# Interface swaps in a minibinder against a DUF7884 domain-containing protein

The target was a DUF7884 domain-containing protein from Bacteria candidate phyla.

Target sequence: MIARLLPSPTAARAAAILREVFSGIQGPLSFRLWDGTGVPLSGDKPLCMVAIKSPEAFLHLIRNPSPYHFAEAYVQGKIDLEGDLFSVMPVANQLEEVRLPLLQKLRLVLSLWRR

Starting binder sequence: MSEASRAIVERMEKFFEALFEMFMEIKEERRRTGRVDEDRKRELKRQLRIFKRVLKKYRFKSEEARRIVRFLDNEADFMLEELA

Here is the predicted structure of the unmutated complex.
């Protein structure tokens, strides 16, 4: 994986990636990025908010999305959780099931950066 | 214990507290109704296994931190056995 050789994304780019990745995923959560940008996943009020503290934390999570790497990021302080922590992990389970399409979408976005 | 290690252990404890809360909710529902939400039980068992895997990643130098991690790991095992 060449993610560590790429420039860190702006919060705007990270938000666009999150919206695309989670467009088909159900879950009562939202994201807050390092510049304060909010990324709601559904029209309903979320039960949990995931604060992604830095571009590096974002890249770490999307490089290999899984419930384990999400939990690891939490204990390392790379993300914060507000609200119902138990409700977040099922969303991470869904991400694991779509990991290959996520990596394909990420490669497309990154190829646009190289142009 | 170093500041960095203490921060990690504190987050491990917060993660554990959320799992224990759910465990107690499942146990109370079973006591009150005689039934268990199997989807929530299955998810809690999955999260407990992930939690234990996260605990095993760390090799703390502090005996205090090692004792806390051992306690959390033992409690996770207890909850998994109770949910079997």
């Amino acid at each position: 994986m060449i993610a560590r050789l790429l420039p860190s994304p702006t919060a705007a780019r990270a938000a666009a990636i999150l919206r695309e990745v989670f467009s088909g995923i159900q879950g009562p959560l939202s994201f807050r990025l390092w510049d304060g940008t909010g990324v709601p996943l559904s029209g309903d009020k979320p039960l949990c908010m995931v604060a992604i503290k830095s571009p590096e934390a974002f890249l770490h999570l999307i490089r290999n999305p899984s419930p384990y790497h999400f939990a690891e990021a939490y204990v390392q302080g790379k993300i914060d959780l507000e609200g119902d922590l138990f409700s977040v992990m099922p969303v991470a389970n869904q991400l694991e099931e779509v990991r290959l399409p996520l990596l394909q979408k990420l490669r497309l976005v990154l190829s646009l950066w190289r142009r | 214990m170093s500041e960095a290690s203490r921060a990690i252990v504190e987050r491990m404890e917060k993660f554990f507290e959320a799992l224990f809360e759910m465990f107690m909710e499942i146990k109370e529902e079973r006591r009150r109704t005689g039934r268990v939400d199997e989807d929530r039980k299955r998810e809690l068992k999955r999260q407990l296994r992930i939690f234990k895997r996260v605990l095993k990643k760390y090799r703390f130098k502090s005996e205090e931190a090692r004792r806390i991690v051992r306690f959390l790991d033992n409690e996770a095992d207890f909850m998994l056995e109770e949910l079997a």

All structures and binding effects were computed, not measured.

## R40V/V54I

On binder helix 2, Arg40 only grazed target Phe86, while Val54 lay against target Tyr68, Ala71 and Val75. Predicted binding placed R40V/V54I above the starting design, making it the current lead. Val40 settled against Phe86 and Ile54 kept its predecessor's partners, although binder Tyr58 lost Val75. Branched nonpolar side chains probably suited these hydrophobic surfaces, but neither swap was tested alone.

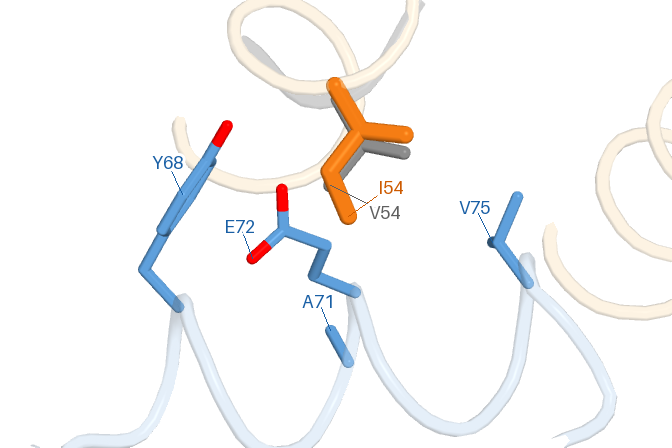
V54I beside target Tyr68, Ala71, Glu72 and Val75, with the old side chain gray, the new one orange and target residues blue. Here and below, any dashes link polar atoms that lie close in one sampled model; some don't hold up in repeat predictions, and the text doesn't count them.

## R11Y/K57H

Binder Arg11, on helix 1, hydrogen-bonded to the target backbone at Tyr74 and Ile79 and formed a salt bridge with Asp80. Binder Lys57 paired with target Glu72. With R11Y/K57H, affinity was expected to fall sharply. The candidate could not be placed reliably on the target, perhaps because neither replacement offered a dependable positive charge for those carboxylates.

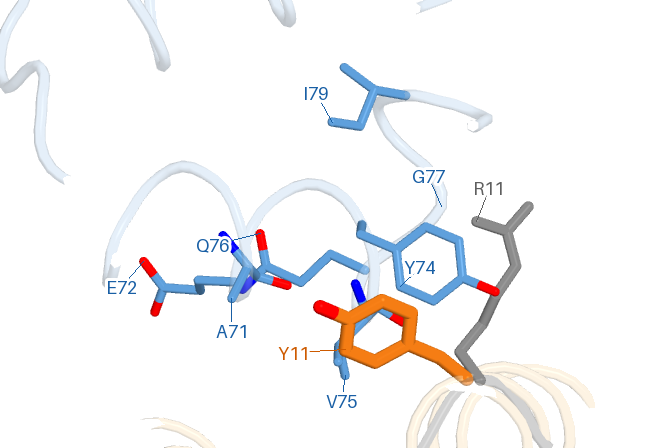
R11Y, overlaid on the earlier pose, near target Tyr74, Val75, Gly77 and Ile79.

## K57L/Y58R

Binder Lys57 held the salt bridge to target Glu72, and Tyr58, in the following loop, hydrogen-bonded to target Gln76. The computed effect of K57L/Y58R was about neutral, and the current lead stayed. Leu57 rested against Glu72 and Gln76, while Arg58 found no lasting partner. The lost polar bonds were apparently dispensable or offset by new packing.

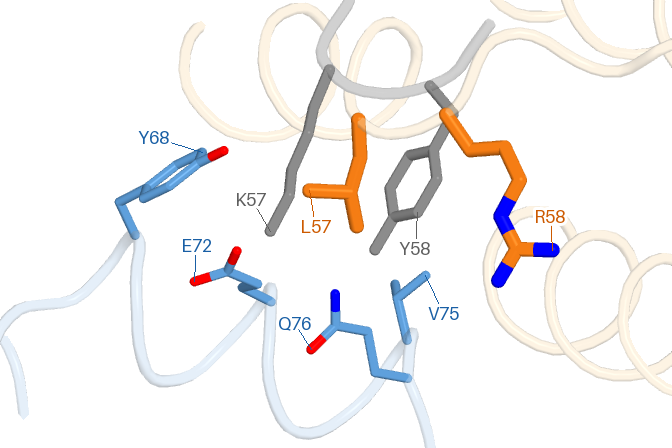
K57L/Y58R near target Tyr68, Glu72, Val75 and Gln76.

## M22V/E43G

Binder Met22, on helix 1, touched target Phe86. Glu43, on helix 2, met target Phe86 and Pro90 and hydrogen-bonded to Asn93. Given M22V/E43G, the binder was predicted to bind better, and both swaps were carried forward. Val22 reached Leu85, Phe86 and Met89, whereas Gly43 made little contact. Binder Ile8 gained target Val75, and Lys14 and Phe15 gained Tyr74, though helix 2 lost some contacts. Smaller side chains may have let helix 1 sit closer.

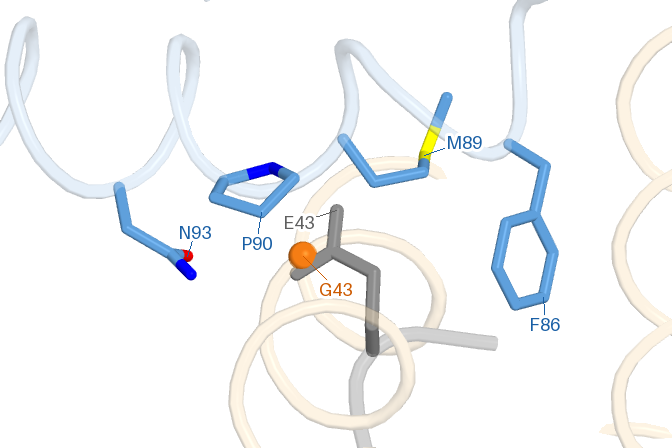
E43G near target Phe86, Met89, Pro90 and Asn93.

## D39E/E75Q

Binder Asp39, on helix 2, touched target Pro90 and bonded to Asn93 through its backbone; Glu75, on helix 3, had no regular target partner. Modelling placed D39E/E75Q about level with the current lead, which was retained. Glu39 added a side-chain hydrogen bond to Asn93, binder Arg42 paired with target Glu97, and Gln75 stayed unengaged. The added polar bonds may have barely repaid the cost of shedding water.

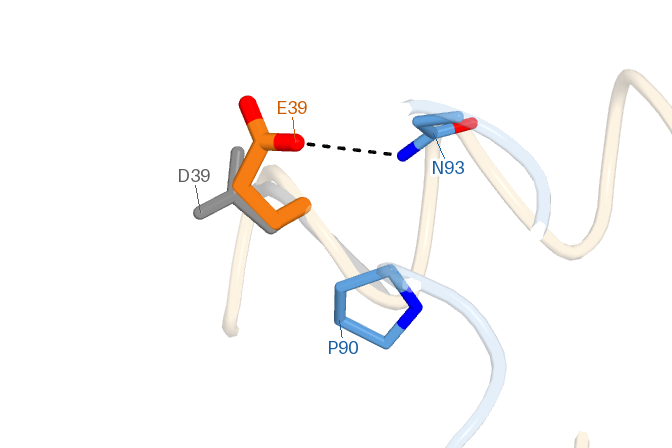
D39E beside target Pro90 and Asn93.

## R11N/K14Y

Binder Arg11 engaged target Asp80 and the backbone of Tyr74 and Ile79, while Lys14, a helical turn away, leaned on Tyr74. With R11N/K14Y, affinity was expected to drop steeply. No dependable binding arrangement emerged. Short, neutral asparagine probably could not reproduce arginine's network, although Tyr14 may also have interfered.

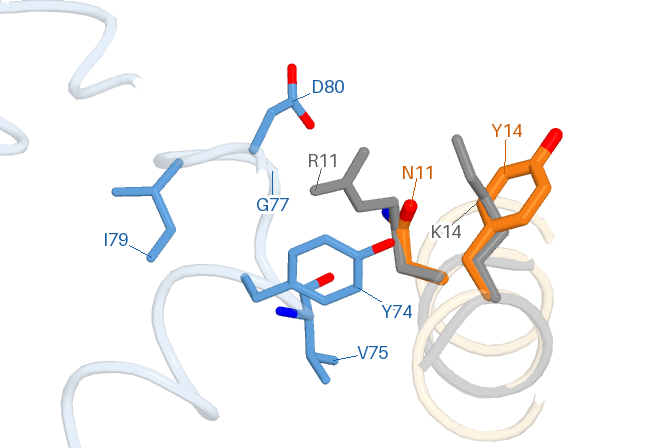
R11N/K14Y, overlaid on the earlier pose, near target Tyr74, Val75, Gly77, Ile79 and Asp80.

## F16Y/D39E

Binder Phe16, on helix 1, made no consistent target contact, and Asp39 adjoined target Pro90 and Asn93. F16Y/D39E was judged roughly neutral for predicted binding and was not adopted. Tyr16 remained outside the interface. Glu39 again bonded to Asn93, as did the backbone of binder Gly43, suggesting that extra bonds there were worth little by themselves.

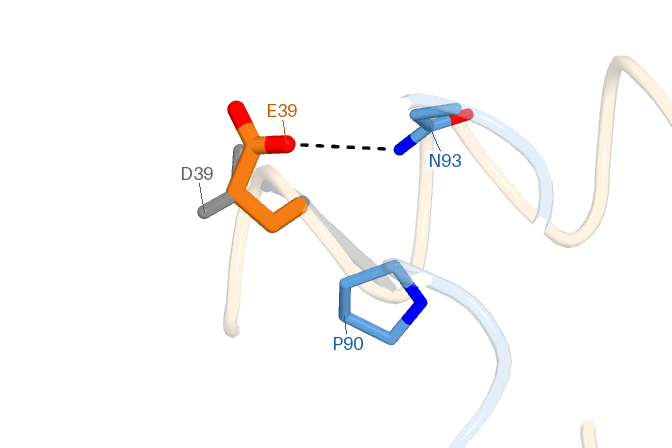
D39E with target Pro90 and Asn93.

## I50A/I54K

On binder helix 2, Ile50 covered target Pro67 and Tyr68, and Ile54 covered Tyr68, Ala71 and Val75. Given I50A/I54K, the binder was predicted to bind far worse. Its position on the target became uncertain. Alanine removed hydrophobic bulk and lysine brought charge to a nonpolar patch, either of which could explain the loss.

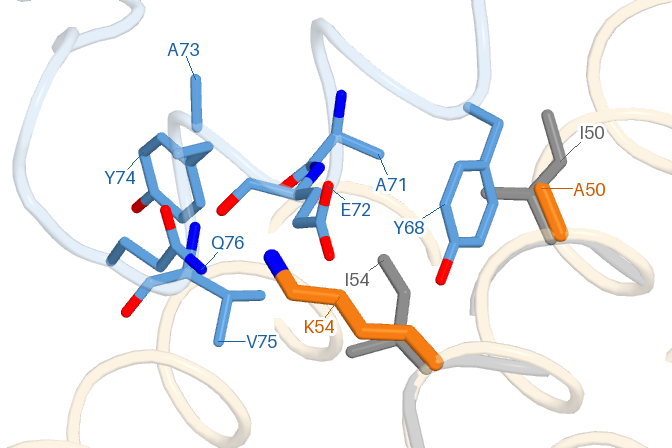
I50A/I54K, overlaid on the earlier pose, near target Tyr68, Ala71 and Val75.

## D39E/Q47I/R53M

Along binder helix 2, Asp39 met target Pro90 and Asn93, Gln47 touched Met89, and Arg53 lay on Tyr68. Predicted binding put D39E/Q47I/R53M above the current lead, which it replaced. Ile47 contacted Ala92, Met53 kept Tyr68, and the extra bonds to Asn93 and Glu97 reappeared. Because earlier candidates containing D39E had been neutral, the gain more plausibly involved the new nonpolar side chains.

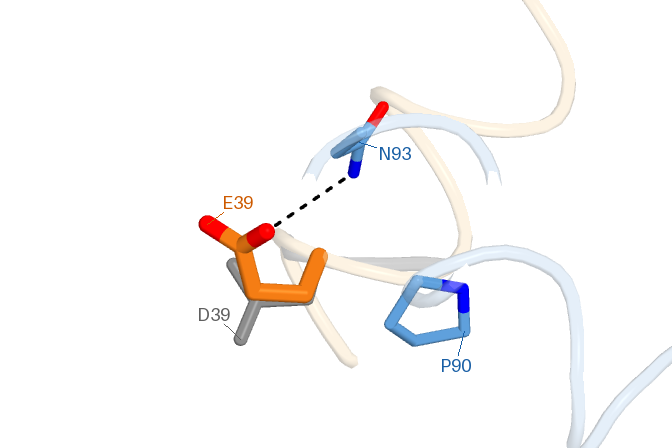
D39E next to target Pro90 and Asn93.

## G43S/R46V

Binder Gly43 bonded to target Asn93 through its backbone. Arg46, a turn along helix 2, also bonded to Asn93 and stretched across Pro67, Ala92 and Glu96. With G43S/R46V, affinity was expected to decrease, so the current lead stood. Ser43 hydrogen-bonded to Asn93 and the Met89 backbone, but Val46 only brushed Asn93. Losing the long side chain probably outweighed serine's new bonds.

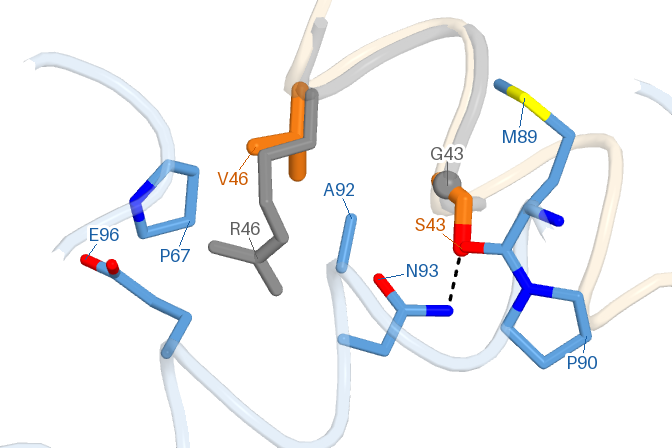
G43S/R46V near target Pro67, Met89, Ala92, Asn93 and Glu96.

## V22Y/E39H

Binder Val22 nestled against target Leu85, Phe86 and Met89, and Glu39 engaged Pro90 and Asn93. The computed effect of V22Y/E39H was strongly unfavorable. Tyr22 lost Leu85, His39 gave up Pro90 and the hydrogen bonds, and binder Ile8 and Ile26 lost their target contacts. The bulky tyrosine may have displaced helix 1, though histidine could have shared the blame.

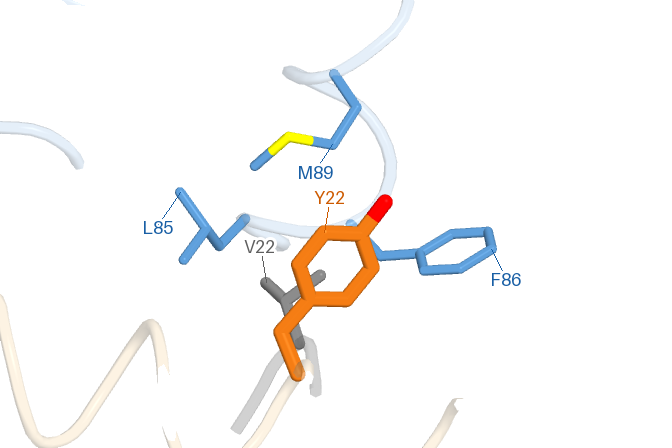
V22Y beside target Leu85, Phe86 and Met89.

## R11K/M12P/E39D

Binder Arg11 held target Asp80 and the nearby backbone, Met12 touched Val75, and Glu39 bonded to Asn93. Given R11K/M12P/E39D, the binder was predicted to bind much more weakly. Lys11 and Pro12 merely skimmed Val75, and the arginine's bonds vanished. Asp39 had served in earlier leads, so the likelier causes were lysine's lack of a branched hydrogen-bonding group and proline's tendency to break helices.

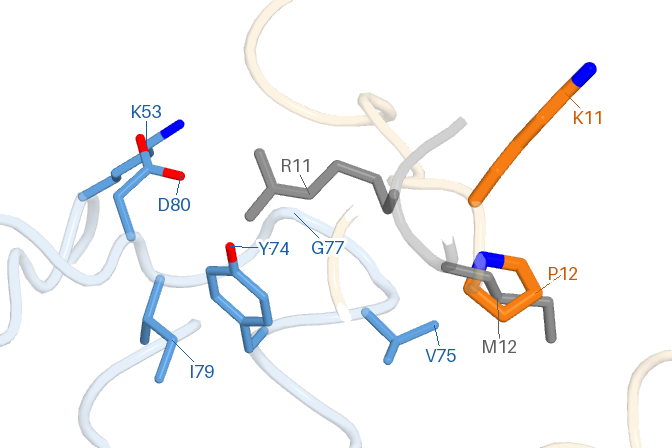
R11K/M12P near target Tyr74, Val75, Ile79 and Asp80.

## A18Y/R46M

Binder Ala18, on helix 1, scarcely reached target Leu85, while Arg46 spanned Pro67, Ala92 and Glu96 and bonded to Asn93. Modelling put A18Y/R46M about even with the current lead, which stayed. Tyr18 contacted target Tyr74, Leu81 and Leu85 and bonded to the Leu81 backbone. Met46 lost the hydrogen bond but preserved the packing. A long, flexible chain may have sufficed there, unless Tyr18 masked a loss.

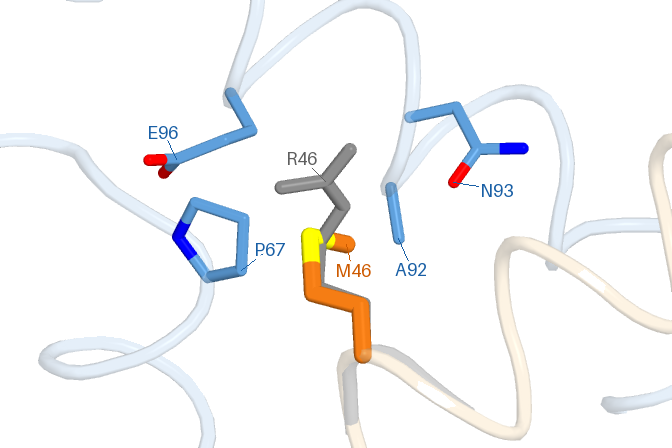
R46M near target Pro67, Ala92, Asn93 and Glu96.

## E25I/R42Y/R46W

Binder Glu25, on helix 1, touched target Phe86 and lay near the similarly charged Asp84. Arg42 paired with target Glu97, and Arg46 extended over Pro67, Ala92 and Glu96. With E25I/R42Y/R46W, affinity was expected to decline, and the candidate was dropped. Ile25 kept Phe86, but Tyr42 lost the salt bridge and Trp46 only grazed Glu96. Rigid rings apparently followed this surface less well than flexible chains.

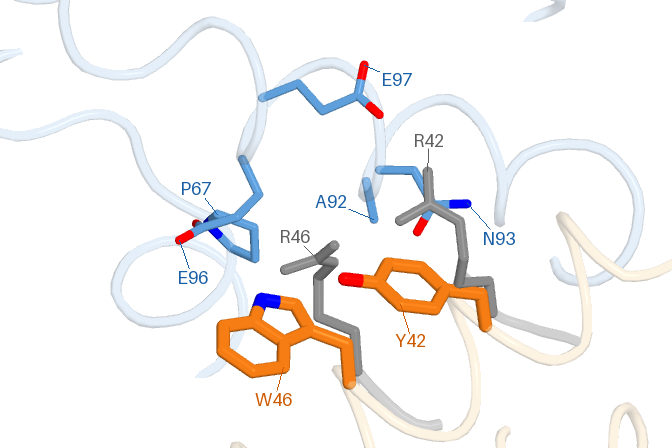
R42Y/R46W near target Pro67, Ala92, Asn93, Glu96 and Glu97.

## K14L/A18K/M53L

Binder Lys14 and Ala18 made faint contact with target Tyr74 and Leu85, respectively, and Met53 rested on Tyr68. K14L/A18K/M53L came out about neutral for predicted binding and was not kept. Leu14 and Lys18 met Tyr74, and Lys18 also bonded to the target's Leu81 backbone, but Leu53 nearly lost Tyr68. These gains and losses may have cancelled.

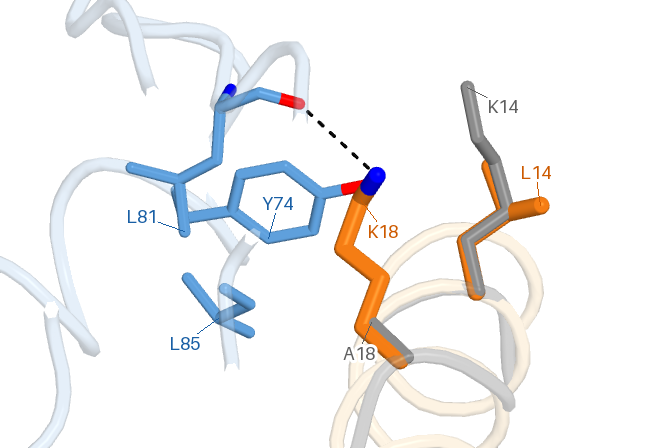
K14L/A18K near target Tyr74, Leu81 and Leu85.

## I8L/L19V/E25R

On binder helix 1, Ile8 touched target Val75, Leu19 brushed Met89, and Glu25 sat on Phe86 near Asp84. Given I8L/L19V/E25R, the binder was predicted to bind much as before, leaving the current lead unchanged. Leu8 kept Val75, Val19 disengaged, and Arg25 formed a salt bridge with Asp84. The contacts did not explain why relieving the charge repulsion brought no gain.

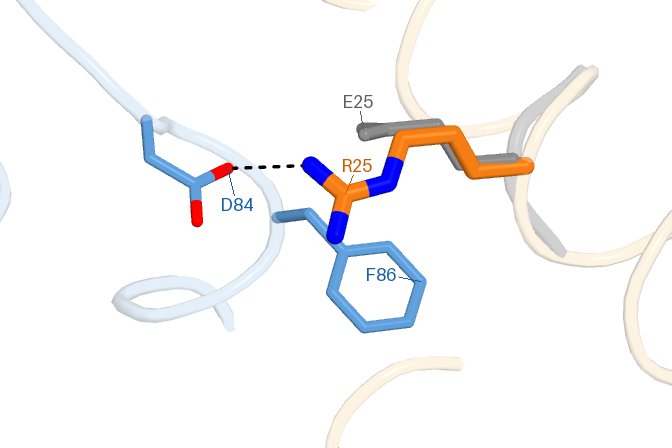
E25R beside target Asp84 and Phe86.

## V22A/V40K/I47W

Binder Val22 contacted target Leu85, Phe86 and Met89, Val40 contacted Phe86, Met89 and Pro90, and Ile47 met Ala92. Modelling placed V22A/V40K/I47W far below the current lead. Ala22 retained only Phe86, Lys40 left the target surface, and binder Glu39 lost Pro90 and its backbone bond to Asn93. Trp47 added Pro67, but this apparently could not offset stripping the hydrophobic patch around Phe86.

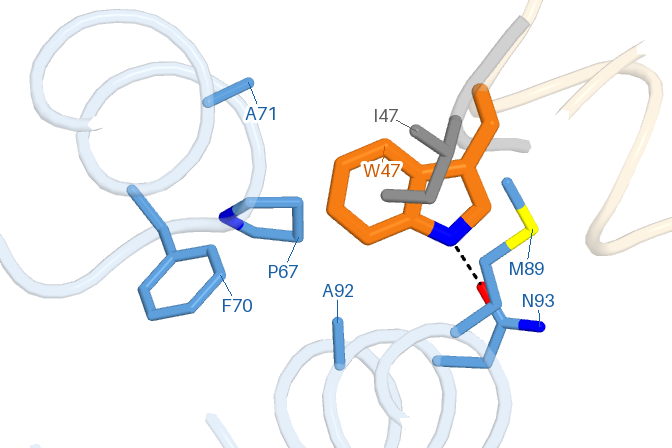
I47W near target Pro67, Met89, Ala92 and Asn93.

## The best design and what the target favors

The best design carried M22V/D39E/R40V/E43G/Q47I/R53M/V54I. It was predicted to bind far better than the starting design, with a confidently modelled interface.

Final binder sequence: MSEASRAIVERMEKFFEALFEVFMEIKEERRRTGRVDEEVKRGLKRILRIFKMILKKYRFKSEEARRIVRFLDNEADFMLEELA

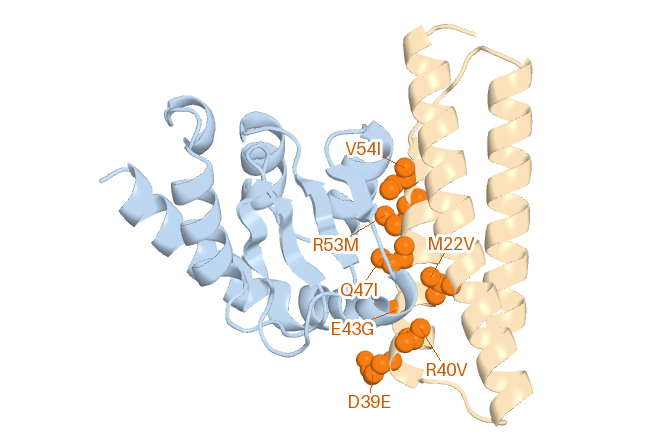
The final complex, with the target pale blue, the binder pale orange and side chains differing from the start as orange spheres.

The predictions favored nonpolar side chains of moderate size on the target's hydrophobic patches. Binder Val22 and Val40 covered the area around Phe86 and Met89, with Gly43 and Ile47 nearby, while Ile50, Met53 and Ile54 covered the area around Tyr68.

Among polar contacts, the predictions favored arginine at binder position 11, facing target Asp80 and the backbone of Tyr74 and Ile79. Every candidate that replaced it fared far worse, though each carried other swaps. Position 46 appeared to need a long, flexible side chain such as arginine or methionine. Positions 14, 18, 25, 57 and 58 tolerated some change, and extra polar bonds did not ensure better predicted binding.

Judging from these combined swaps, the predictions argued against lysine at binder positions 40 and 54, alanine or tyrosine at 22, alanine at 50, valine or tryptophan at 46, and proline within helix 1.